Client: The target is a RibD family protein from Methanomicrobiales, possibly just one domain of it, and the binder is an 88-residue helical minibinder.

Target sequence: MDNRRERPYVICYLAVSLDGRLDGFEPDLERYYGIAARFEADAILAGSETAIAAIERYGGVENTYDDGPVPELAPPDDPRPFLAVVDGRGRVRRWSVFQQAPYWGRWVALIGEGVPRAHRDYLSARNVDILECGSDRVDLDLALRRLAEVYGVRRVRVDSGGRLNGALLRAGLVDEVHLLVCPWLSGGSSPRSAFVADDLAPDALGTKLERMAVEQFEDGAVLLSYRAAR

Starting binder: KKKSLKKILLFAAFFELLQLFRKVRRNSSLGGADRRKRLKKYVKLYVKALSKVVSREEIRDEMKKRAKKSKEPPAQIVLKVLEEVIKE

Here is the predicted structure of the unmutated complex.
């Protein structure tokens, strides 16, 4: 038996419409963040597209290199989670936005071998740790094992869109799924669902889950909590 | 959009500070006064960061509202420390 069970425990949590979409509805934001905090995590895992969107939408700046003040790394006993970003091609270029937020004291870029030296130099200069985990596409199993090995990360909460969730699903790396189902129908044909992945092979079945809990709210929202069967 | 972003930041801050205090309380060999001092360090970081986007008065008012709604003892402690930081 290999040591794959030593990787961090992975929790996917999203607000979705009744038809499983990630947008086209208005979630109760207080409820959303209150539930998110229940999932005590040593690291928050996000994809590069989510990180870039946060830089541009919430940071209000372009995703371009900057040379602003570089924060000191928090000590190892900082109770805050790491921010780990899956960025195989080195697309996240404005880490200062995350470094100005109070939520994290340490930042990790999970990159591919092909990321240019100039980008690596930028990350190092910004006190963003680098973990090299595969080629131009991050090997998520390796990345998670490195987070555990290097930083002692035991619990990860995924804060990303459907593509990272889908990649984790296909790699067999999802331990819990929590969907805050909001009483809306969004519709749409674009890949804006909770788990975006290539279609299964013909006659293949998806991943079966076991119900942990169902929590109902007065406004019609429902929190559905499931764990991987194994 | 701008109003929604402020709400996102304030809700996230409240619940993350509450969870941070629970972690500090649970994982520390420190006494109560030292745990409060450590919490104050992080509250200062949060207030500093949030003050770039919302006023200190808005931060206090929203945190007060969340703490009353929460009814949990840790939420009252976080609120008290936050009020101390804002007055400084």
């Amino acid at each position: 038996m290999d040591n794959r069970r030593e990787r961090p425990y992975v929790i996917c949590y999203l607000a979705v419409s009744l038809d499983g979409r990630l947008d086209g509805f208005e979630p109760d934001l207080e409820r959303y963040y209150g539930i998110a905090a229940r999932f005590e995590a040593d690291a928050i895992l996000a994809g590069s597209e989510t990180a870039i969107a946060a830089i541009e939408r919430y940071g209000g700046v372009e995703n371009t290199y900057d040379d602003g003040p570089v924060p000191e790394l928090a000590p190892p006993d900082d109770p805050r989670p790491f921010l780990a970003v899956v960025d195989g091609r080195g697309r996240v270029r404005r880490w200062s936005v995350f470094q100005q937020a109070p939520y994290w004291g340490r930042w990790v870029a999970l990159i591919g071998e092909g990321v240019p030296r100039a980008h690596r130099d930028y990350l190092s200069a910004r006190n963003v740790d680098i973990l090299e985990c595969g080629s131009d596409r991050v090997d998520l199993d390796l990345a998670l094992r490195r987070l555990a090995e290097v930083y002692g990360v035991r619990r990860v909460r995924v804060d990303s869109g459907g593509r990272l969730n889908g990649a984790l699903l296909r790699a067999g790396l999802v331990d819990e799924v929590h969907l805050l189902v909001c009483p809306w129908l969004s519709g749409g044909s674009s890949p804006r669902s909770a788990f975006v992945a290539d279609d299964l092979a013909p006659d293949a079945l998806g991943t079966k889950l076991e119900r942990m809990a169902v929590e109902q709210f007065e406004d019609g929202a429902v929190l559905l909590s499931y764990r991987a069967a194994r | 959009k701008k109003k929604s972003l402020k709400k996102i930041l304030l809700f996230a801050a409240f619940f993350e500070l509450l969870q941070l205090f629970r972690k500090v309380r649970r994982n520390s060999s420190l006494g109560g006064a030292d745990r409060r001092k450590r919490l104050k360090k992080y509250v200062k970081l949060y207030v500093k960061a949030l003050s770039k986007v919302v006023s200190r008065e808005e931060i206090r008012d929203e945190m007060k509202k969340r703490a009353k709604k929460s009814k949990e003892p840790p939420a009252q402690i976080v609120l008290k420390v936050l009020e101390e930081v804002i007055k400084e």

What does the site look like?

Consultant: The target offers a helical stretch bearing L29, E30, Y33, G34 and A37, along with helical Y58, strand residue R157, and loops carrying E40, D77 to R80, P102 and Y103. The binder's first helix runs across this surface, its second meets the loops, and its third reaches target E30. All structures here are computed, and each effect comes from comparing predicted interfaces rather than from measurement.

Client: Call the best design so far the parent. What do the binder swaps L9→F, R26→Y and K69→R do to it?

Consultant: This mutant ranks far lower. In helix 1, F9 trades a faint touch on target Y103 for contact with Y58, while Y26 gives up the salt bridge to target E40. In helix 3, R69 still pairs with target E30. Binder Q19 also loses its contacts. The missing bridge is a plausible cause, though the swaps aren't separated.

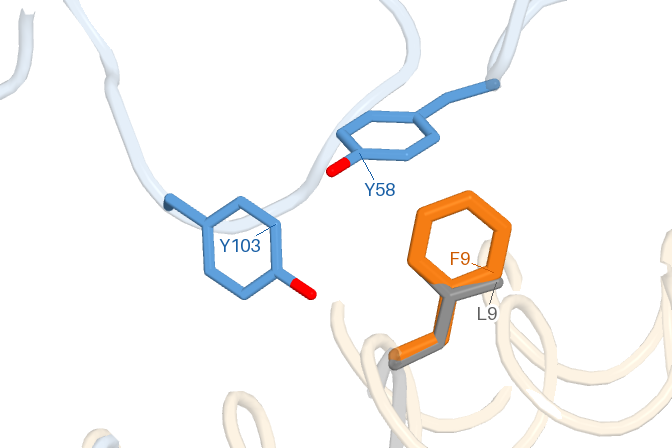
L9→F beside target Y58 and Y103, with the old side chain gray, the new one orange and target residues blue. Each close-up shows one of several predicted models, with close polar atoms joined by dashes; the text counts only contacts that most of the models share.

Client: What about Q19→M with K23→R?

Consultant: Predicted binding is reduced. Methionine still lies against target E40 but cannot make glutamine's hydrogen bond to the A37 backbone. Arginine keeps lysine's hydrogen bonds to the target backbone at A41 and P79 and adds a salt bridge to D42, but stops resting on P79. An extra charge pair evidently doesn't guarantee a gain.

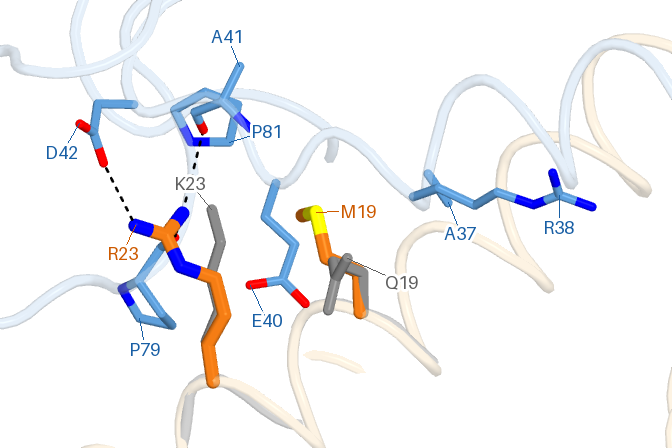
Q19→M and K23→R near target A37, E40, A41, D42 and P79.

Client: And S4→K with V24→I?

Consultant: The modelled interface improves, so this becomes the parent. Near the start of helix 1, serine only grazed target L29, whereas lysine settles against it, probably through its long hydrocarbon stem. I24 has less contact with target P79 than valine did, making K4 the likelier contributor, though that is an inference.

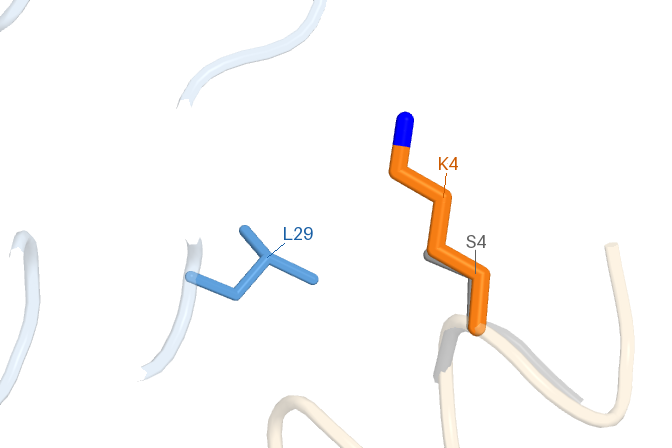
S4→K beside target L29.

Client: How do L5→H and K23→Y fare on that parent?

Consultant: They rank lower. H5 meets target Y58 as leucine did. Y23 stays on target P79 but loses lysine's contact with E40 and its hydrogen bonds to backbone carbonyls, which suit a flexible, positively charged donor. The salt bridge between binder E16 and target R157 also disappears.

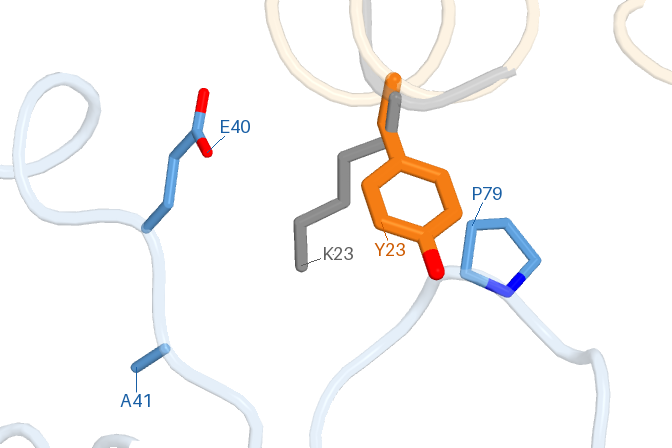
K23→Y with target E40, A41 and P79.

Client: Suppose we combine F15→K, Y46→F and K69→R.

Consultant: Predicted affinity is lower. The F15 ring, midway along helix 1, covered target E30, Y33 and G34, but lysine reaches only G34, and binder F11 slips off target L29 and Y33. Glycine leaves a bare patch of helix that a flat ring may cover well. F46 keeps tyrosine's contacts, while R69 loses target E30, so there is more than one suspect.

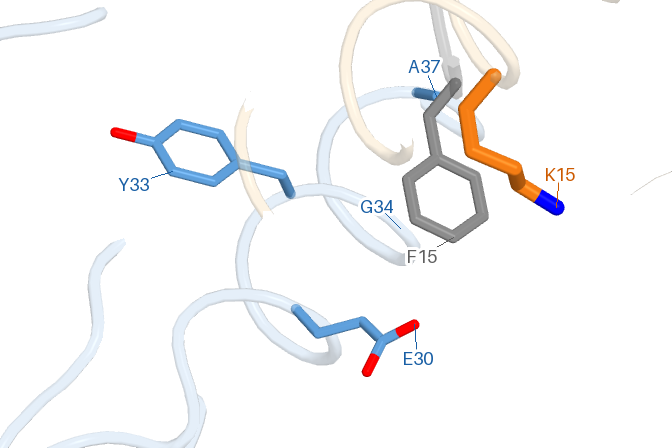
F15→K facing target E30, Y33, G34 and A37.

Client: What happens with Q19→N, Y46→F and K68→E?

Consultant: Predicted binding is essentially unchanged, and the parent stays. The shorter amide of N19 still hydrogen-bonds to the target A37 backbone and now leans on A37 instead of E40. F46 stays against target P102 and Y103, and position 68 makes no lasting contact with either charge.

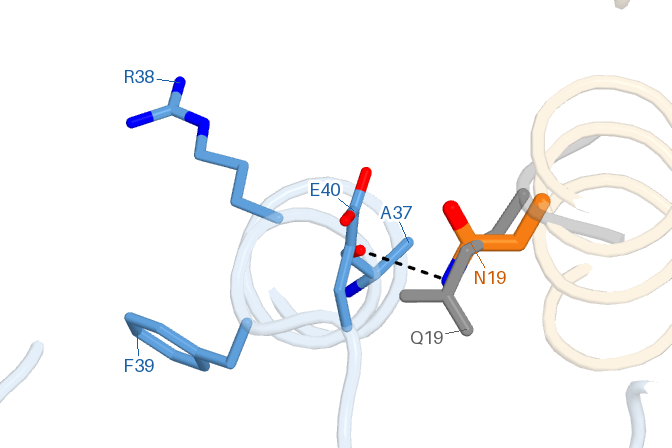
Q19→N alongside target A37 to E40.

Client: And Y46→F paired with L20→V?

Consultant: That ranks about level with the parent. Valine keeps target P79 but falls short of R80, which leucine reached. In helix 2, F46 again holds target P102 and Y103, suggesting that the ring does the work there and the hydroxyl is dispensable.

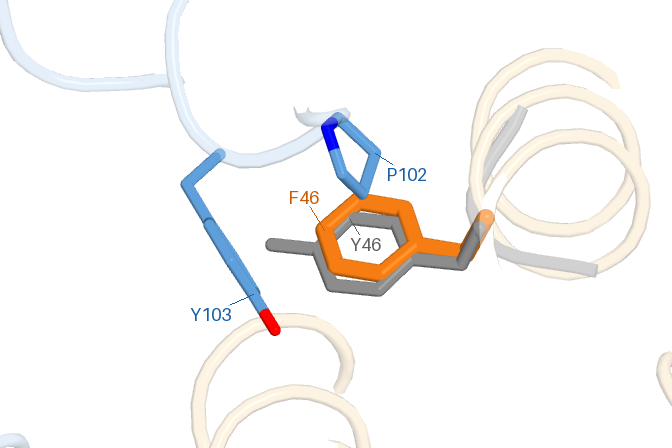
Y46→F against target P102 and Y103.

Client: How about L9→F with F11→Y?

Consultant: The modelled interface holds steady. F9 meets target Y58, as L9 does in this parent, and Y11 keeps phenylalanine's contacts with target L29, E30 and Y33. Both positions seem to accept these rings, so L9→F is a less likely cause of the earlier large drop.

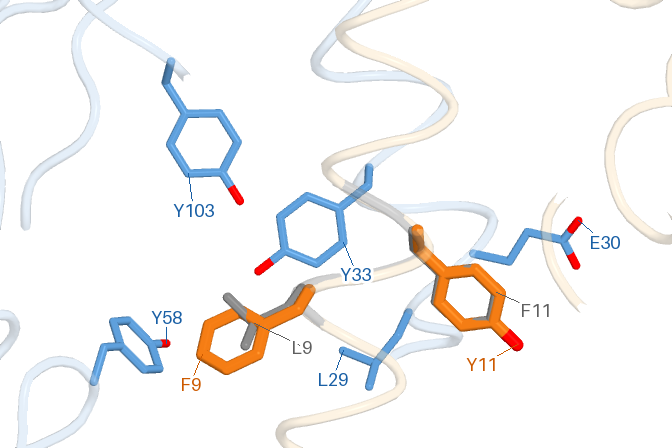
L9→F and F11→Y with target L29, E30, Y33, Y58 and Y103.

Client: What do F15→M, R26→I and R66→Q give?

Consultant: A mutant that ranks lower. M15 leaves the ring's patch for target A37, and binder F11 again shifts toward G34. I26 cannot pair with target E40, and in helix 3, Q66 only brushes target E30, where arginine formed a salt bridge. Any of these losses could contribute.

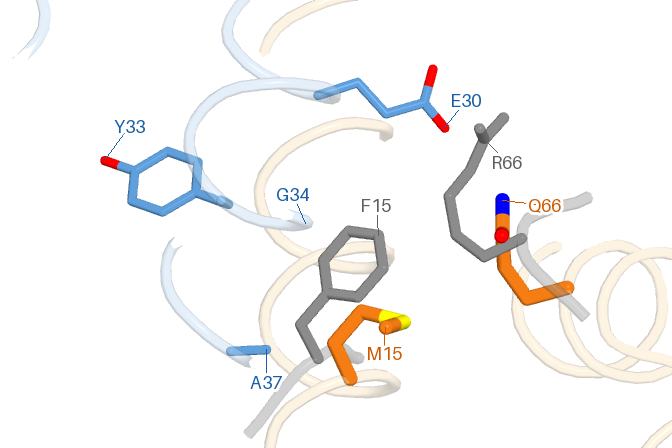
F15→M and R66→Q around target E30, Y33, G34 and A37.

Client: And I24→A with R26→Y?

Consultant: The modelled interface deteriorates sharply. Alanine gives up only a marginal touch on target P79, but tyrosine again forfeits the E40 salt bridge, and binder E16 loses target Y103 and R157. Both mutants carrying Y26 fall a long way, which suggests that this acidic spot favors a positive partner.

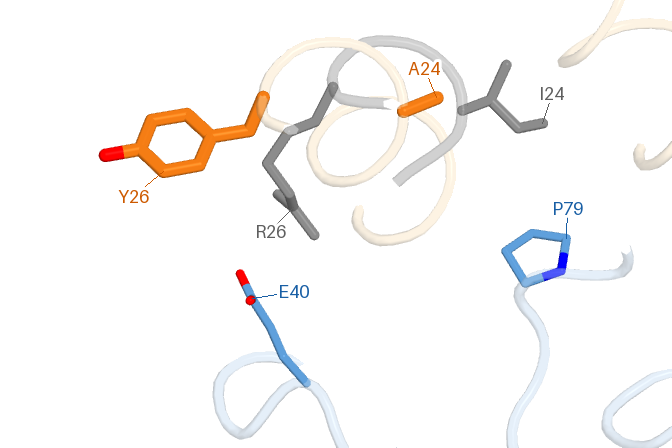
I24→A and R26→Y near target P79 and E40.

Client: What about E16→L with L45→M?

Consultant: It ranks far lower, and the prediction cannot place the binder reliably, so the new contacts are unknown. In the parent, E16 lies against target Y103 and pairs with R157, while L45 only skims target R80 and P102. Leucine facing an arginine could be the trouble, but other mutants lose that bridge at little cost, so the bridge alone doesn't explain it.

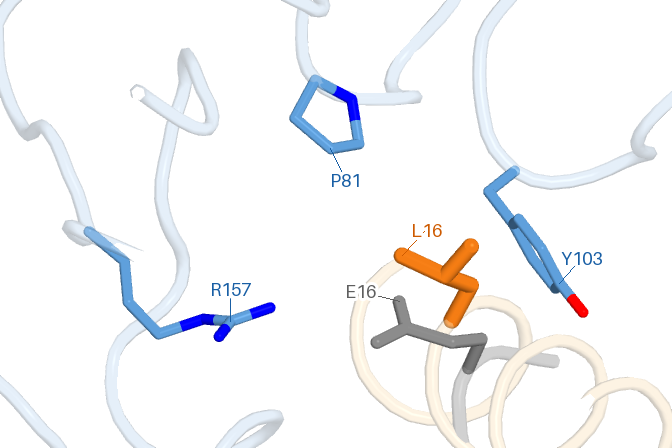
E16→L with target P81, Y103 and R157.

Client: How do A12→I and L20→I compare?

Consultant: Predicted affinity is about the same. I12 adds target Y103 to alanine's contact with Y33, and I20 keeps target P79 and R80. However, binder K4, F11 and E16 each lose some contact, which may offset the extra nonpolar surface.

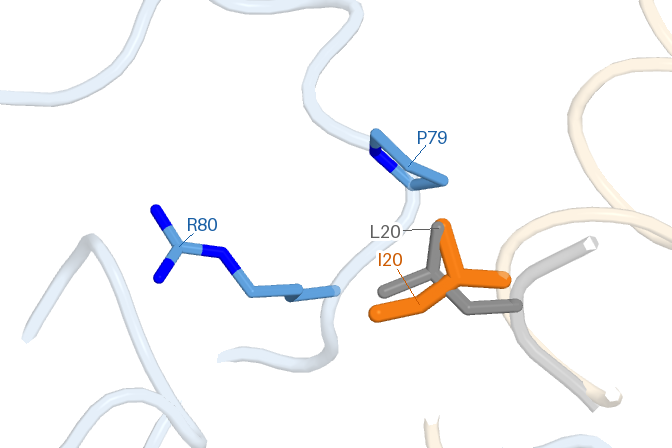
L20→I beside target P79 and R80.

Client: What comes of F15→T with K23→M?

Consultant: Predicted binding is greatly reduced. Small, branched threonine touches target A37 instead of E30, Y33 and G34, and binder K4 and F11 come off target L29. Methionine retains target P79 but lacks an amino group for the backbone carbonyls. The loss probably reflects both weakened patches.

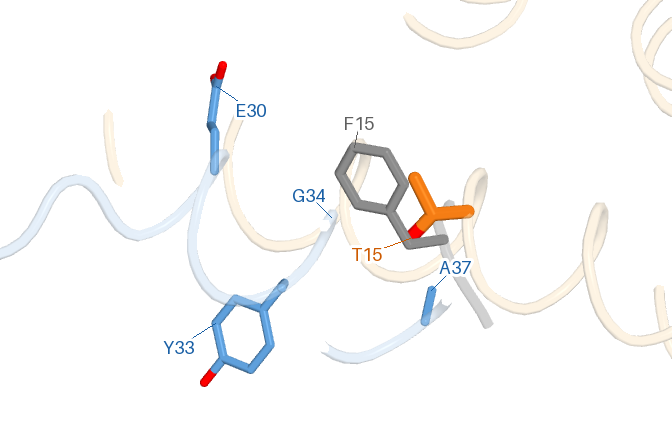
F15→T opposite target E30, Y33, G34 and A37.

Client: And A13→S, R22→K and L45→I together?

Consultant: This mutant ranks higher and takes over as parent. In helix 2, I45 sits against target P102, which leucine only skimmed. S13 gains a light touch on target Y103, and position 22 remains out of contact. A closer nonpolar fit to the proline may help, though no swap is isolated. The gain comes despite binder Q19 and K23 losing hydrogen bonds to target A37 and A41, and binder K4 approaching the like-charged target R57.

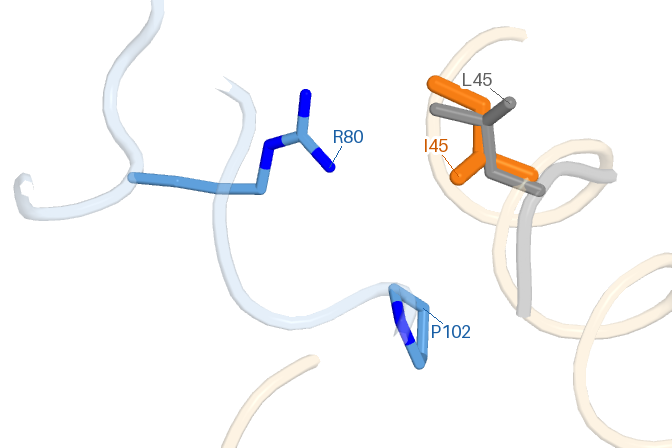
L45→I next to target R80 and P102.

Client: From there, what do L9→A, F15→N and Q19→N do?

Consultant: They bring a large fall in predicted affinity. A9 loses a faint touch on target Y103, and N19 restores the hydrogen bond to the target A37 backbone. N15 abandons the ring's patch for A37, while binder K4 and L5 detach from target L29 and Y58. Since N19 was tolerated before, losing the ring is the leading suspect.

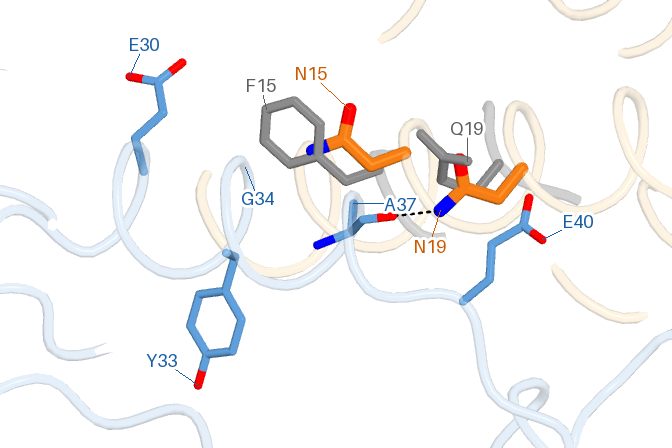
F15→N and Q19→N with target E30, Y33, G34, A37 and E40.

Client: What about L5→W, F11→K and R38→S?

Consultant: The mutant ranks much lower. W5 keeps target Y58. K11 gains a salt bridge to target E30 but surrenders phenylalanine's contacts with L29 and Y33. In helix 2, S38 loses arginine's salt bridge and backbone hydrogen bond to target D77. The new charge pair apparently cannot repay those losses.

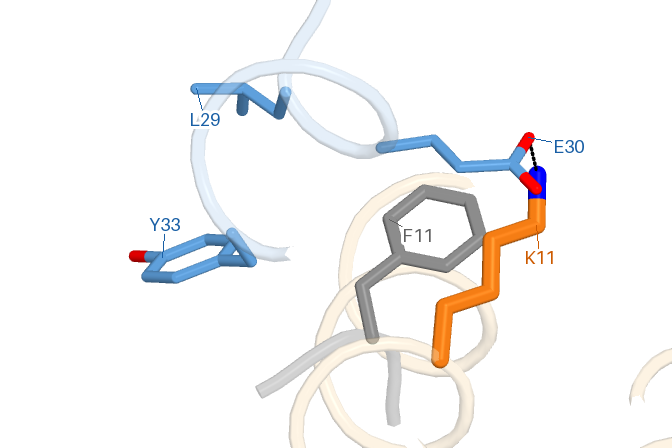
F11→K near target L29, E30 and Y33.

Client: And L5→I, I8→T and F15→M?

Consultant: The modelled interface deteriorates. I5 loses target Y58, and T8 still meets target L29 and Y33, though with less nonpolar surface. M15 touches target G34 and A37 but misses E30 and Y33, and binder K4 and F11 leave L29. The front of helix 1 appears to sit less snugly.

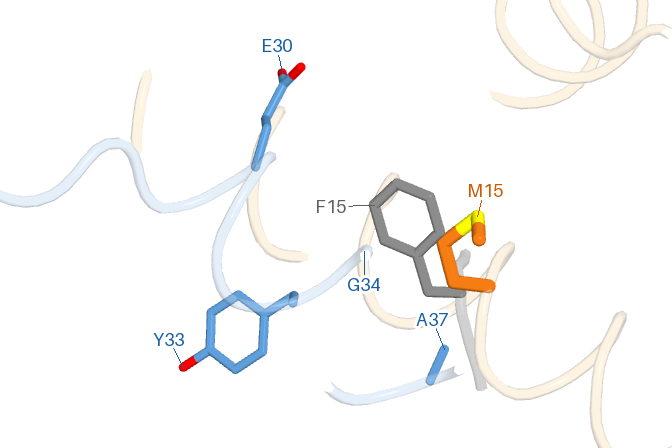
F15→M with target E30, Y33, G34 and A37.

Client: Which design comes out best overall?

Consultant: The parent carrying S4→K, A13→S, R22→K, V24→I and L45→I. It ranks higher than the start, and its interface is confidently predicted.

Final binder: KKKKLKKILLFASFFELLQLFKKIRRNSSLGGADRRKRLKKYVKIYVKALSKVVSREEIRDEMKKRAKKSKEPPAQIVLKVLEEVIKE

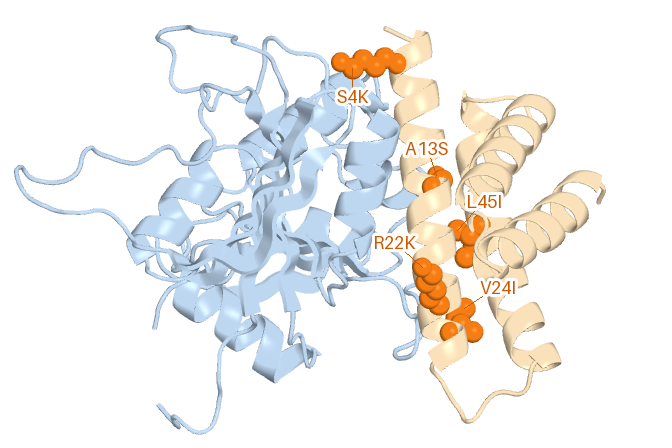
The final complex, with the target pale blue, the binder pale orange and side chains that differ from the start as orange spheres.

Client: So what does this target want from a binder?

Consultant: The predictions favor a nonpolar face on helix 1 over target L29, Y33 and G34, with binder I8, phenylalanine or tyrosine at 11, and phenylalanine at 15. Beside it, K4 rests on target L29 and L5 on Y58. Around the loops, they favor an aliphatic side chain at binder position 20 for target P79, isoleucine at 45 for P102, and an aromatic ring at 46 for P102 and Y103.

Among the polar contacts, they favor keeping binder R26 for target E40, K23 for the P79 backbone, E16 for R157, R38 for D77, and R66 and K69 for E30. Avoid replacing F15, K23 or R26, since every mutant that does so ranks lower, and avoid trading a ring's broad contact for a salt bridge. Because the swaps come in groups, the repeated patterns are firmer than the credit given to any single residue.